The target, a response regulator receiver protein from Virgisporangium: MSRIVTMDGSPELAAELADVLPRQWRMSTDDPRWVDAIVLVRPDRMRVKRTRAEYPDTPILALVDHDAPVAEVVGVLEAGADACVRDGRPDLVGDHLRAYSGNTPRRFSAA

The starting design, an antibody Fv: VH: DVQLQESGPGLVKPSQSLSLTCSVTGYSITSGYSWSWIRQFPGNKLEWMGYIDYQGIERFNPSLKSRFSITRDTSKNQFFLKLNSVTTEDTATYYCTRSDGKTMAADFWGQGTSVTVSS VL: DIQLTQTTSSLSASLGDRVTISCRASQDVNKYLNWYQQKPDGTVKLLIYYTSQLQSGVPSRFTASGSGRDYSLAISNLEQEDIATYFCQQTNKPPATFGGGTKLEIK

Backbone model:
């Protein structure tokens, strides 16, 4: 069974992430309705809130610049992101996706 | 104009595998959309079975467990259903459809093909 | 799975009437609700997608609305060709699921 991760508007980062995706995960940049995880590239708090409202149960991972202030990191987590990764390191994104596969029911929507 | 047409056997014995073909004309199955199978049981209940999208990404209804798969032959512009270990409960009319990835609305349907599972 | 209920399974009306078909979801479907028409010969077409958007080629006498869990399809000025079974479908969360259908008949 495939798991789908989507990423907004960064073809270079999407290509980098595709190279490190865990087995079962596929990257989509088409913004499909049915997704298993969402990566937001340098989101402000409002974008995180809107995404959480649209996807109440889906893991949201925020990518921020390596020099982002701690207040920005705290802000995106408080807005609803499940994790925040600095410097857009695709290996750390892959680690988070791997953890979601291991610790989460196979069918998120089945709850 | 986009057209989808199902083909395959109308009768399958229990415990065997059901295989159906959807032939698509007027649009390349690798150019966009999700390419889906939907079945309708006696009594009119509709069940979404799964899709393969234009990139080759697949998603299936968990109700079918591991019995169901979708494959495609992009050179023939066809996609296929395979359902293993059929029972009489798999008796249905099978439709192939095209769906938008955002709304998942099926904007084109084949005419449907009737499949009976019987000894 | 999200259940969709069309409480009216069969509906009788006269030519020229206006009818409304209801669809209720077991949970909020965030306007990801589509409507299909199935003719007696089994052919199916999309009428409405995303609550209220009219599919190309569908007459404007078909309208639809809703939010949350409650959705409806309305058909104005009924014509003979509208004899069909109408299904709602939610696509908010996989698997996509359908209502049980409402069969429209002419008195």
């Amino acid at each position: 069974m495939s798991r789908i991760v989507t990423m907004d508007g960064s073809p270079e980062l999407a290509a980098e992430l595709a190279d490190v995706l865990p087995r079962q995960w596929r990257m989509s940049t088409d913004d499909p309705r049915w997704v298993d995880a969402i990566v937001l590239v340098r989101p402000d708090r409002m974008r995180v809130k809107r995404t959480r409202a649209e996807y109440p149960d889906t893991p949201i991972l925020a990518l921020v610049d390596h020099d982002a202030p701690v207040a920005e990191v705290v802000g995106v987590l408080e807005a609803g992101a499940d994790a925040c990764v600095r410097d857009g390191r695709p290996d750390l994104v892959g680690d988070h996706l791997r953890a979601y596969s291991g610790n989460t029911p196979r069918r998120f929507s089945a709850a | 104009d986009v057209q989808l047409q199902e083909s395959g056997p109308g009768l399958v014995k229990p415990s065997q595998s059901l295989s159906l073909t959807c032939s698509v004309t007027g649009y390349s199955i690798t150019s966009g959309y999700s390419w889906s199978w939907i079945r309708q049981f006696p009594g009119n209940k509709l069940e979404w079975m799964g899709y393969i999208d234009y990139q080759g990404i697949e998603r299936f209804n968990p109700s079918l467990k591991s019995r169901f798969s979708i494959t495609r032959d992009t050179s023939k512009n066809q996609f296929f259903l395979k359902l293993n270990s059929v029972t009489t409960e798999d008796t249905a009319t099978y439709y192939c459809t095209r769906s938008d990835g955002k709304t998942m609305a099926a904007d084109f349907w084949g005419q449907g093909t009737s499949v009976t599972v019987s000894s | 799975d999200i259940q969709l209920t069309q409480t009216t399974s069969s509906l009788s009306a006269s030519l020229g009437d206006r009818v409304t078909i209801s669809c209720r979801a077991s949970q909020d479907v965030n306007k990801y609700l589509n409507w299909y028409q199935q003719k007696p010969d089994g052919t199916v077409k999309l009428l409405i997608y995303y609550t209220s958007q009219l599919q190309s080629g569908v007459p404007s006498r078909f309208t639809a609305s809703g939010s949350g869990r409650d959705y409806s399809l309305a058909i104005s000025n009924l014509e003979q060709e509208d004899i069909a079974t109408y299904f709602c479908q939610q696509t908010n969360k996989p698997p996509a699921t359908f209502g049980g259908g409402t069969k429209l008949e002419i008195k």

The site centred on a target loop running from D30 to D36. Target W34 sat among heavy-chain W48, Y51, R59 and M104 and light-chain P94 and A96, while target R33 met heavy-chain G101 and light-chain Y32 and N92. Around the loop, the antibody also reached target I4 and R26 on strands, E54 on a helix and D57 in another loop.

Numbering is sequential along each chain and follows no antibody scheme. All structures and outcomes here are computed predictions, untested in the lab.

The first mutant was light-chain P94->K, in CDR-L3, where the proline rested against target W34. It ranked about the same as the start and was not kept. The lysine still lay against W34, while heavy-chain R59 lost its packing on that ring and heavy-chain K102 came near the like charge of target R33. These shifts apparently mattered little on balance.

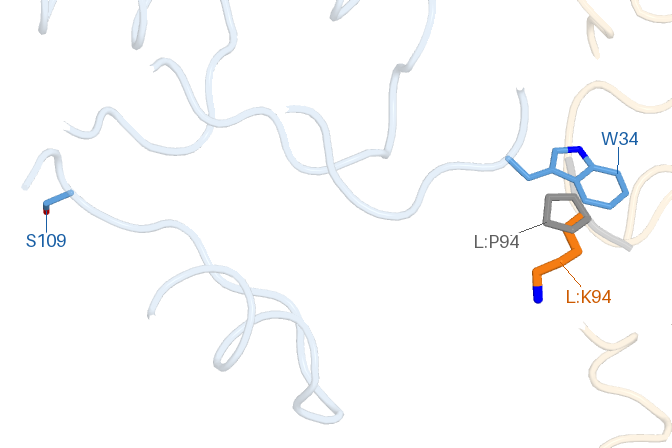
Light-chain P94->K, with the old side chain in gray, the new one in orange, and target W34 and S109 in blue. Only one of the repeated predictions is pictured each time, with dashes for its possible hydrogen bonds; the text goes by what most predictions agree on, which may be fewer bonds.

Heavy-chain Y54->H changed a CDR-H2 tyrosine that touched target D30 and hydrogen-bonded to it. This mutant ranked higher and became the best design so far. Histidine preserved both interactions, and its neighbour, heavy-chain Q55, gained hydrogen bonds to the backbone of target M27 and to the backbone and side chain of T29. Hydrogen bonds from heavy-chain R59 to the target W34 backbone and from the light-chain N92 backbone to target R33 were lost. The smaller ring may have let Q55 settle against the target, outweighing those losses.

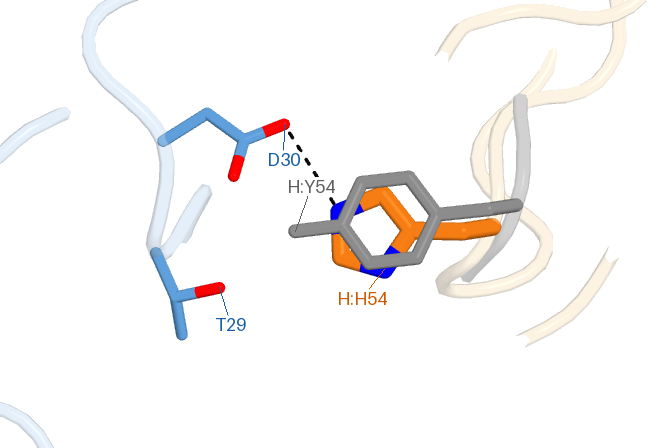
Heavy-chain Y54->H beside target T29 and D30.

With H54 carried forward, heavy-chain E58->D shortened a CDR-H2 glutamate that only grazed target S2. The ranking hardly moved, and the glutamate stayed. Aspartate made the same marginal contact with the same charge, so the length of this side chain probably mattered little.

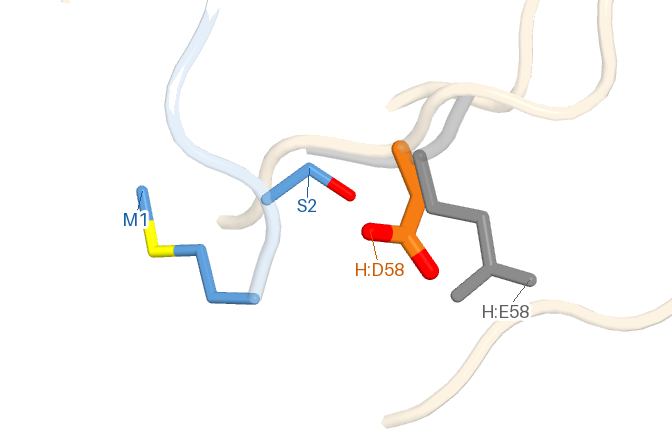
Heavy-chain E58->D with target M1 and S2.

Light-chain P94->V put a branched hydrophobic residue in place of the proline lying against target W34. It ranked level with the best design so far and was set aside. Valine also leaned on the tryptophan, suggesting that one small nonpolar surface served about as well as another.

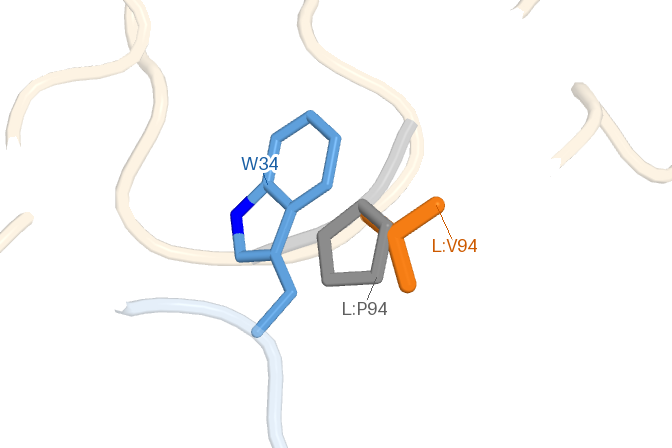
Light-chain P94->V next to target W34.

Nearby in CDR-L3, light-chain T91->S removed a methyl group from a residue whose backbone hydrogen-bonded to target W34. There was no real change in rank, so threonine was retained. Serine made the same bond, as one might expect when the main chain supplies the contact.

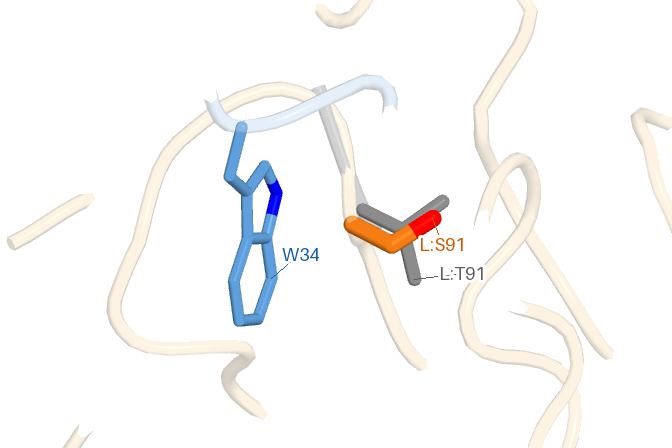
Light-chain T91->S and target W34.

Light-chain P94->T replaced the proline flanking target W34 with a small, branched polar residue. This mutant ranked alongside the best design so far and was not adopted. Threonine maintained the contact with W34, and its hydroxyl found no new partner on the target.

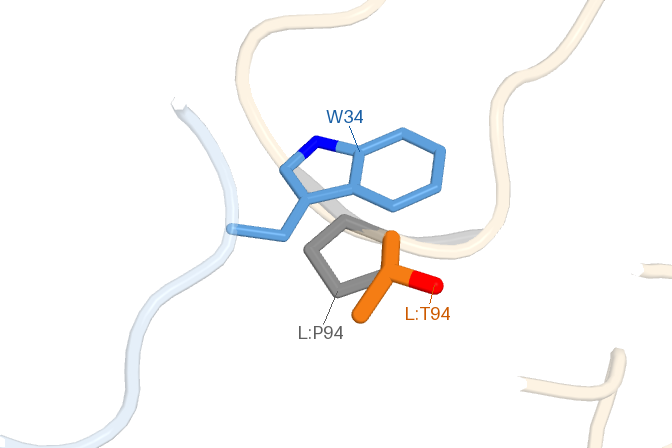
Light-chain P94->T shown with target W34.

Light-chain P94->E exchanged that same proline, still against target W34, for an acidic residue. The design ranked higher, and E94 was carried forward with heavy-chain H54. Glutamate touched W34 as the other residues had, but the heavy-chain contacts changed. R59 left the target's W34 ring to lie against I4 and hydrogen-bond to the S2 backbone, and the Q55 backbone gained a hydrogen bond to target R26.

One possibility is that the negative charge helped position heavy-chain R59. Lysine at light-chain 94 had also taken R59 off W34, without new contacts or a gain, so where the arginine ended up was probably what counted.

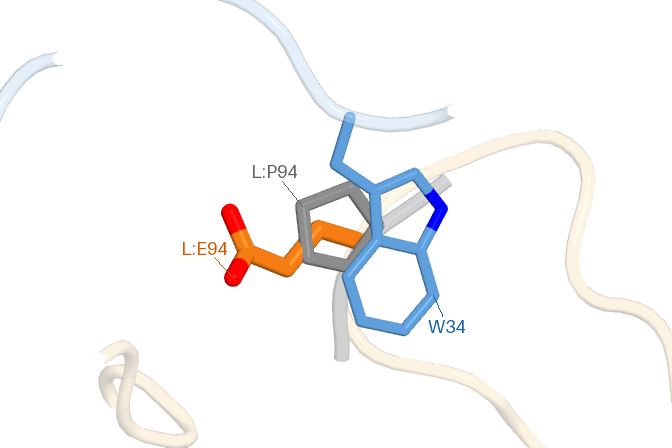
Light-chain P94->E alongside target W34.

In CDR-L1, light-chain Y32->Q replaced a tyrosine that lay against target R33 and hydrogen-bonded to E54. The mutant ranked lower and was dropped. Glutamine still contacted R33, but the bond to E54 was gone. Tyrosine probably suited this spot because its ring offered the arginine a flat face while holding a hydroxyl far enough out to reach the carboxylate.

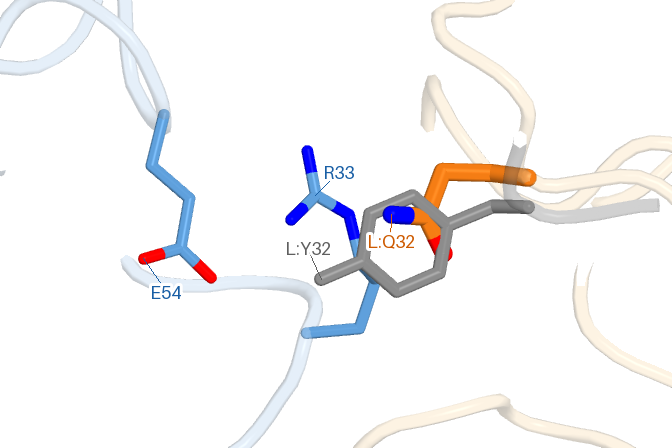
Light-chain Y32->Q with target R33 and E54.

Light-chain K93->P substituted proline for the CDR-L3 lysine that formed a salt bridge with target D57. It ranked far lower than the best design so far and was discarded. The complex could not be modelled reliably, so its contacts are unknown. Proline cannot form that salt bridge, and it may also have distorted a loop that helped hold target R33 and W34. This mutant could not separate the two effects.

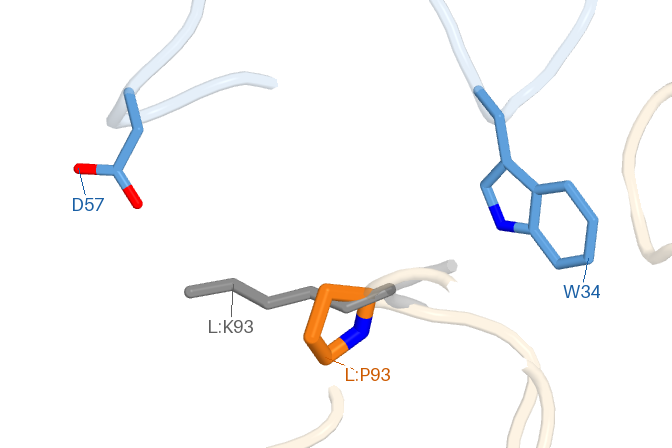
Light-chain P93 from the K93->P mutant, laid onto the earlier design's pose, with target W34 and D57.

Light-chain A96->V enlarged a small CDR-L3 side chain in contact with target W34. The result was a lower rank, and alanine stayed. Valine still met the tryptophan, and the light-chain N92 backbone even gained a hydrogen bond to it. The contacts do not explain the drop, although crowding by the extra methyl groups is plausible.

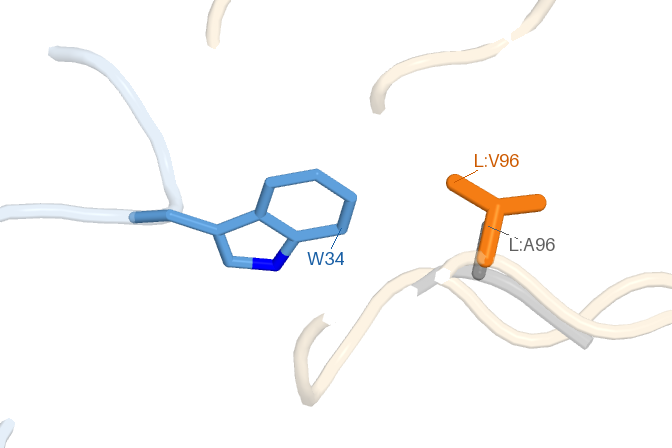
Light-chain A96->V beside target W34.

Heavy-chain S34->Y placed a large aromatic residue in CDR-H1, where serine had made no consistent contact with the target. This one ranked higher, so Y34 joined heavy-chain H54 and light-chain E94 in the best design so far. The tyrosine pressed against target D30 and hydrogen-bonded to it, and heavy-chain K102 no longer sat close to the positive charge of target R33. The longer side chain probably bridged a gap that serine could not, giving D30 another partner alongside heavy-chain H54.

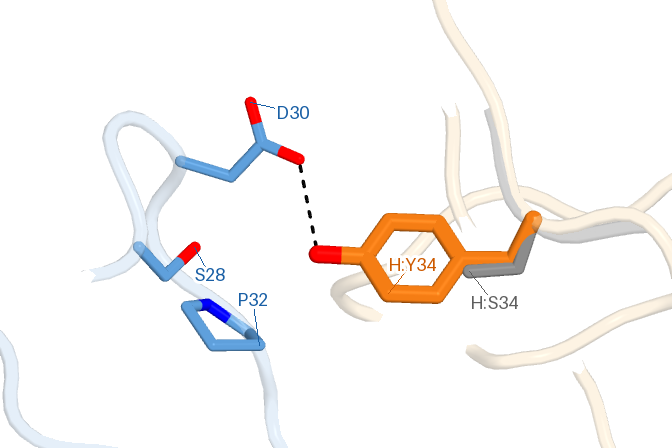
Heavy-chain S34->Y with target S28, D30 and P32.

Light-chain T91->D introduced a charge at the position whose backbone bonded to target W34. It ranked lower and was not kept. The backbone bond survived, so no lost contact accounted for the result. Since serine had been tolerated, a likely cost was stripping water from a carboxylate beside the tryptophan pocket.

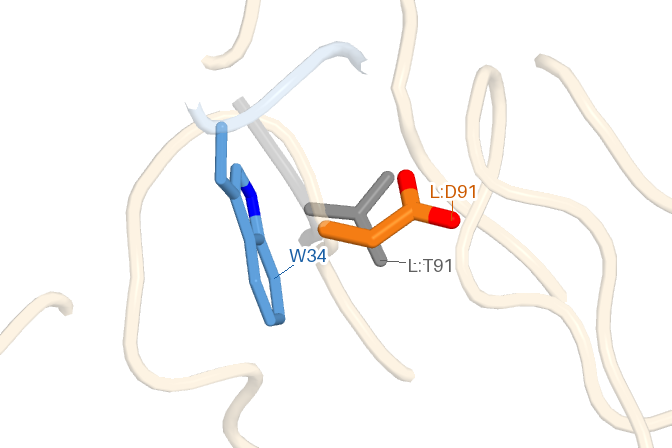
Light-chain T91->D next to target W34.

Heavy-chain F60->M swapped a CDR-H2 phenylalanine resting on target M1 for a more flexible hydrophobic residue. The rank was essentially unchanged, and phenylalanine remained. Methionine also lay against M1, which suggested that this contact with the target's N-terminus did not require an aromatic ring.

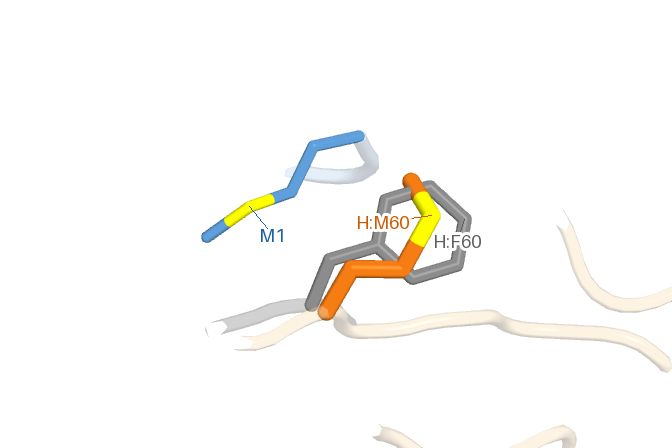
Heavy-chain F60->M and target M1.

Light-chain E94->P restored the original proline where glutamate now touched target W34. The reversion ranked lower, so E94 stayed. Proline contacted W34 too, but heavy-chain R59 returned to that ring and gave up target S2 and I4, while heavy-chain K102 lost its packing against target D31. This supported the idea that glutamate helped indirectly, through the placement of R59.

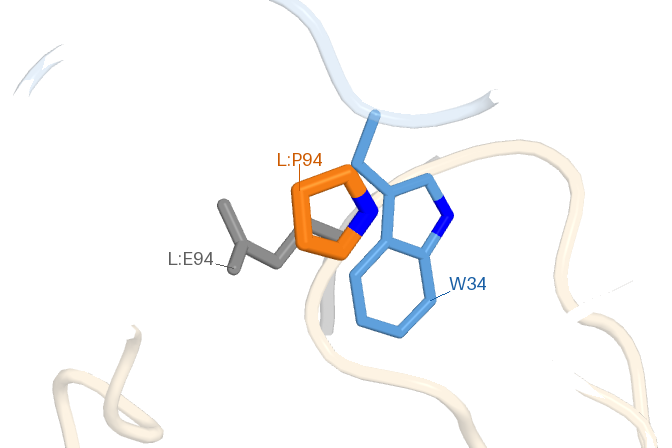
Light-chain E94->P shown with target W34.

In CDR-H3, heavy-chain K102->V replaced a lysine that by then lay along target D31, formed salt bridges with D31 and E54, and hydrogen-bonded to Y55. This mutant ranked lower than the best design so far and was rejected. Valine only brushed target D31 and R33, and packing was also lost between heavy-chain Q55 and target S28 and between heavy-chain F60 and target M1. A short, neutral side chain presumably lacked both the reach and the charge for this acidic patch.

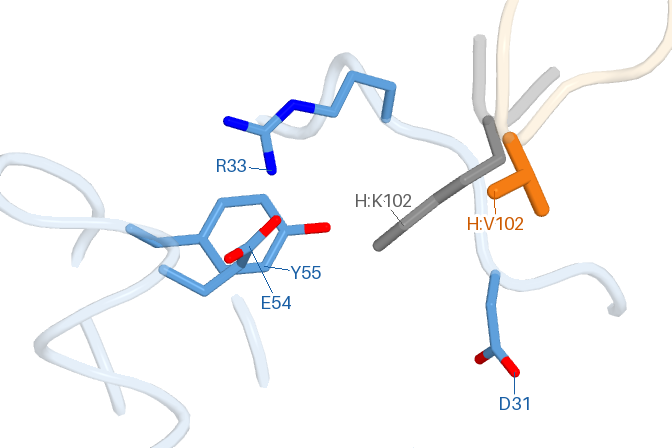
Heavy-chain K102->V with target D31, R33, E54 and Y55.

Heavy-chain M104->K put a charged side chain of similar length in place of the CDR-H3 methionine nestled against target W34. It ranked far lower, and methionine was retained. Lysine still contacted W34, and a close approach between the like charges of heavy-chain D53 and target D30 even disappeared, so the contacts alone do not account for the fall. The likeliest reason was the cost of burying a charge in the tryptophan's largely nonpolar pocket.

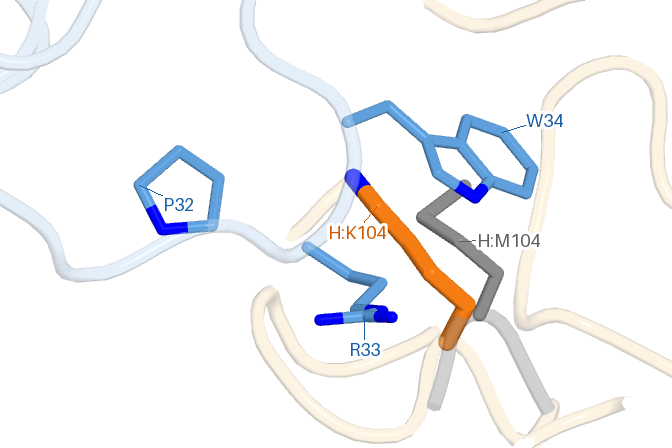
Heavy-chain M104->K near target P32, R33 and W34.

Light-chain N92->H changed a CDR-L3 asparagine that hydrogen-bonded to target R33. The mutant ranked lower and was left behind. Histidine bonded to R33 through both side chain and backbone, but heavy-chain K102 lost its packing against target D31 and again sat near the positive R33. The local gain may have been outweighed by that disturbance to the lysine.

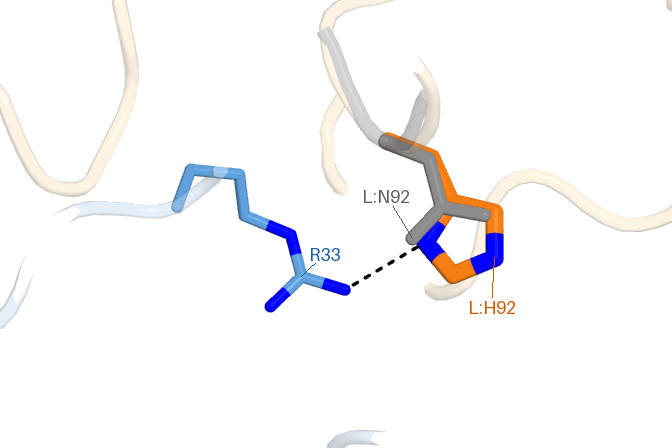
Light-chain N92->H beside target R33.

The best design overall carried heavy-chain S34->Y/Y54->H and light-chain P94->E. It ranked far higher than the start, and its interface was predicted with confidence.

Its sequence: VH: DVQLQESGPGLVKPSQSLSLTCSVTGYSITSGYYWSWIRQFPGNKLEWMGYIDHQGIERFNPSLKSRFSITRDTSKNQFFLKLNSVTTEDTATYYCTRSDGKTMAADFWGQGTSVTVSS VL: DIQLTQTTSSLSASLGDRVTISCRASQDVNKYLNWYQQKPDGTVKLLIYYTSQLQSGVPSRFTASGSGRDYSLAISNLEQEDIATYFCQQTNKEPATFGGGTKLEIK

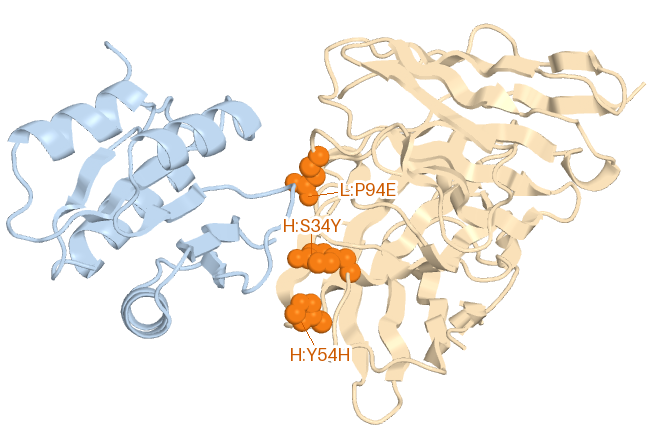
The whole final complex, with the target in pale blue, the antibody in pale orange, and the side chains that differ from the start as orange spheres.

For this target, the predictions favor enclosing W34 in a largely nonpolar pocket, with aromatics at heavy-chain 48 and 51, methionine at heavy-chain 104, a small alanine at light-chain 96, and neutral threonine or serine at light-chain 91. At light-chain 94, many side chains could touch W34, but only glutamate improved the rank, apparently by helping heavy-chain R59 reach target S2 and I4 while keeping its salt bridge to D36.

Around the pocket, they favor hydrogen-bond donors and positive charges that reach the target's acidic residues: heavy-chain Y34 and H54 for D30, heavy-chain K102 for D31 and E54, light-chain Y32 for E54, and light-chain K93 for D57. Light-chain Y32 and N92 also held target R33, and heavy-chain Q55 extended the interface along target R26 to T29. Heavy-chain 58 and 60 tolerated conservative swaps.

The predictions argue most strongly against lysine at heavy-chain 104 and proline at light-chain 93. They also disfavor an acid at light-chain 91, extra bulk at light-chain 92 or 96, and shorter replacements at light-chain 32 or heavy-chain 102 that give up the contact with target E54.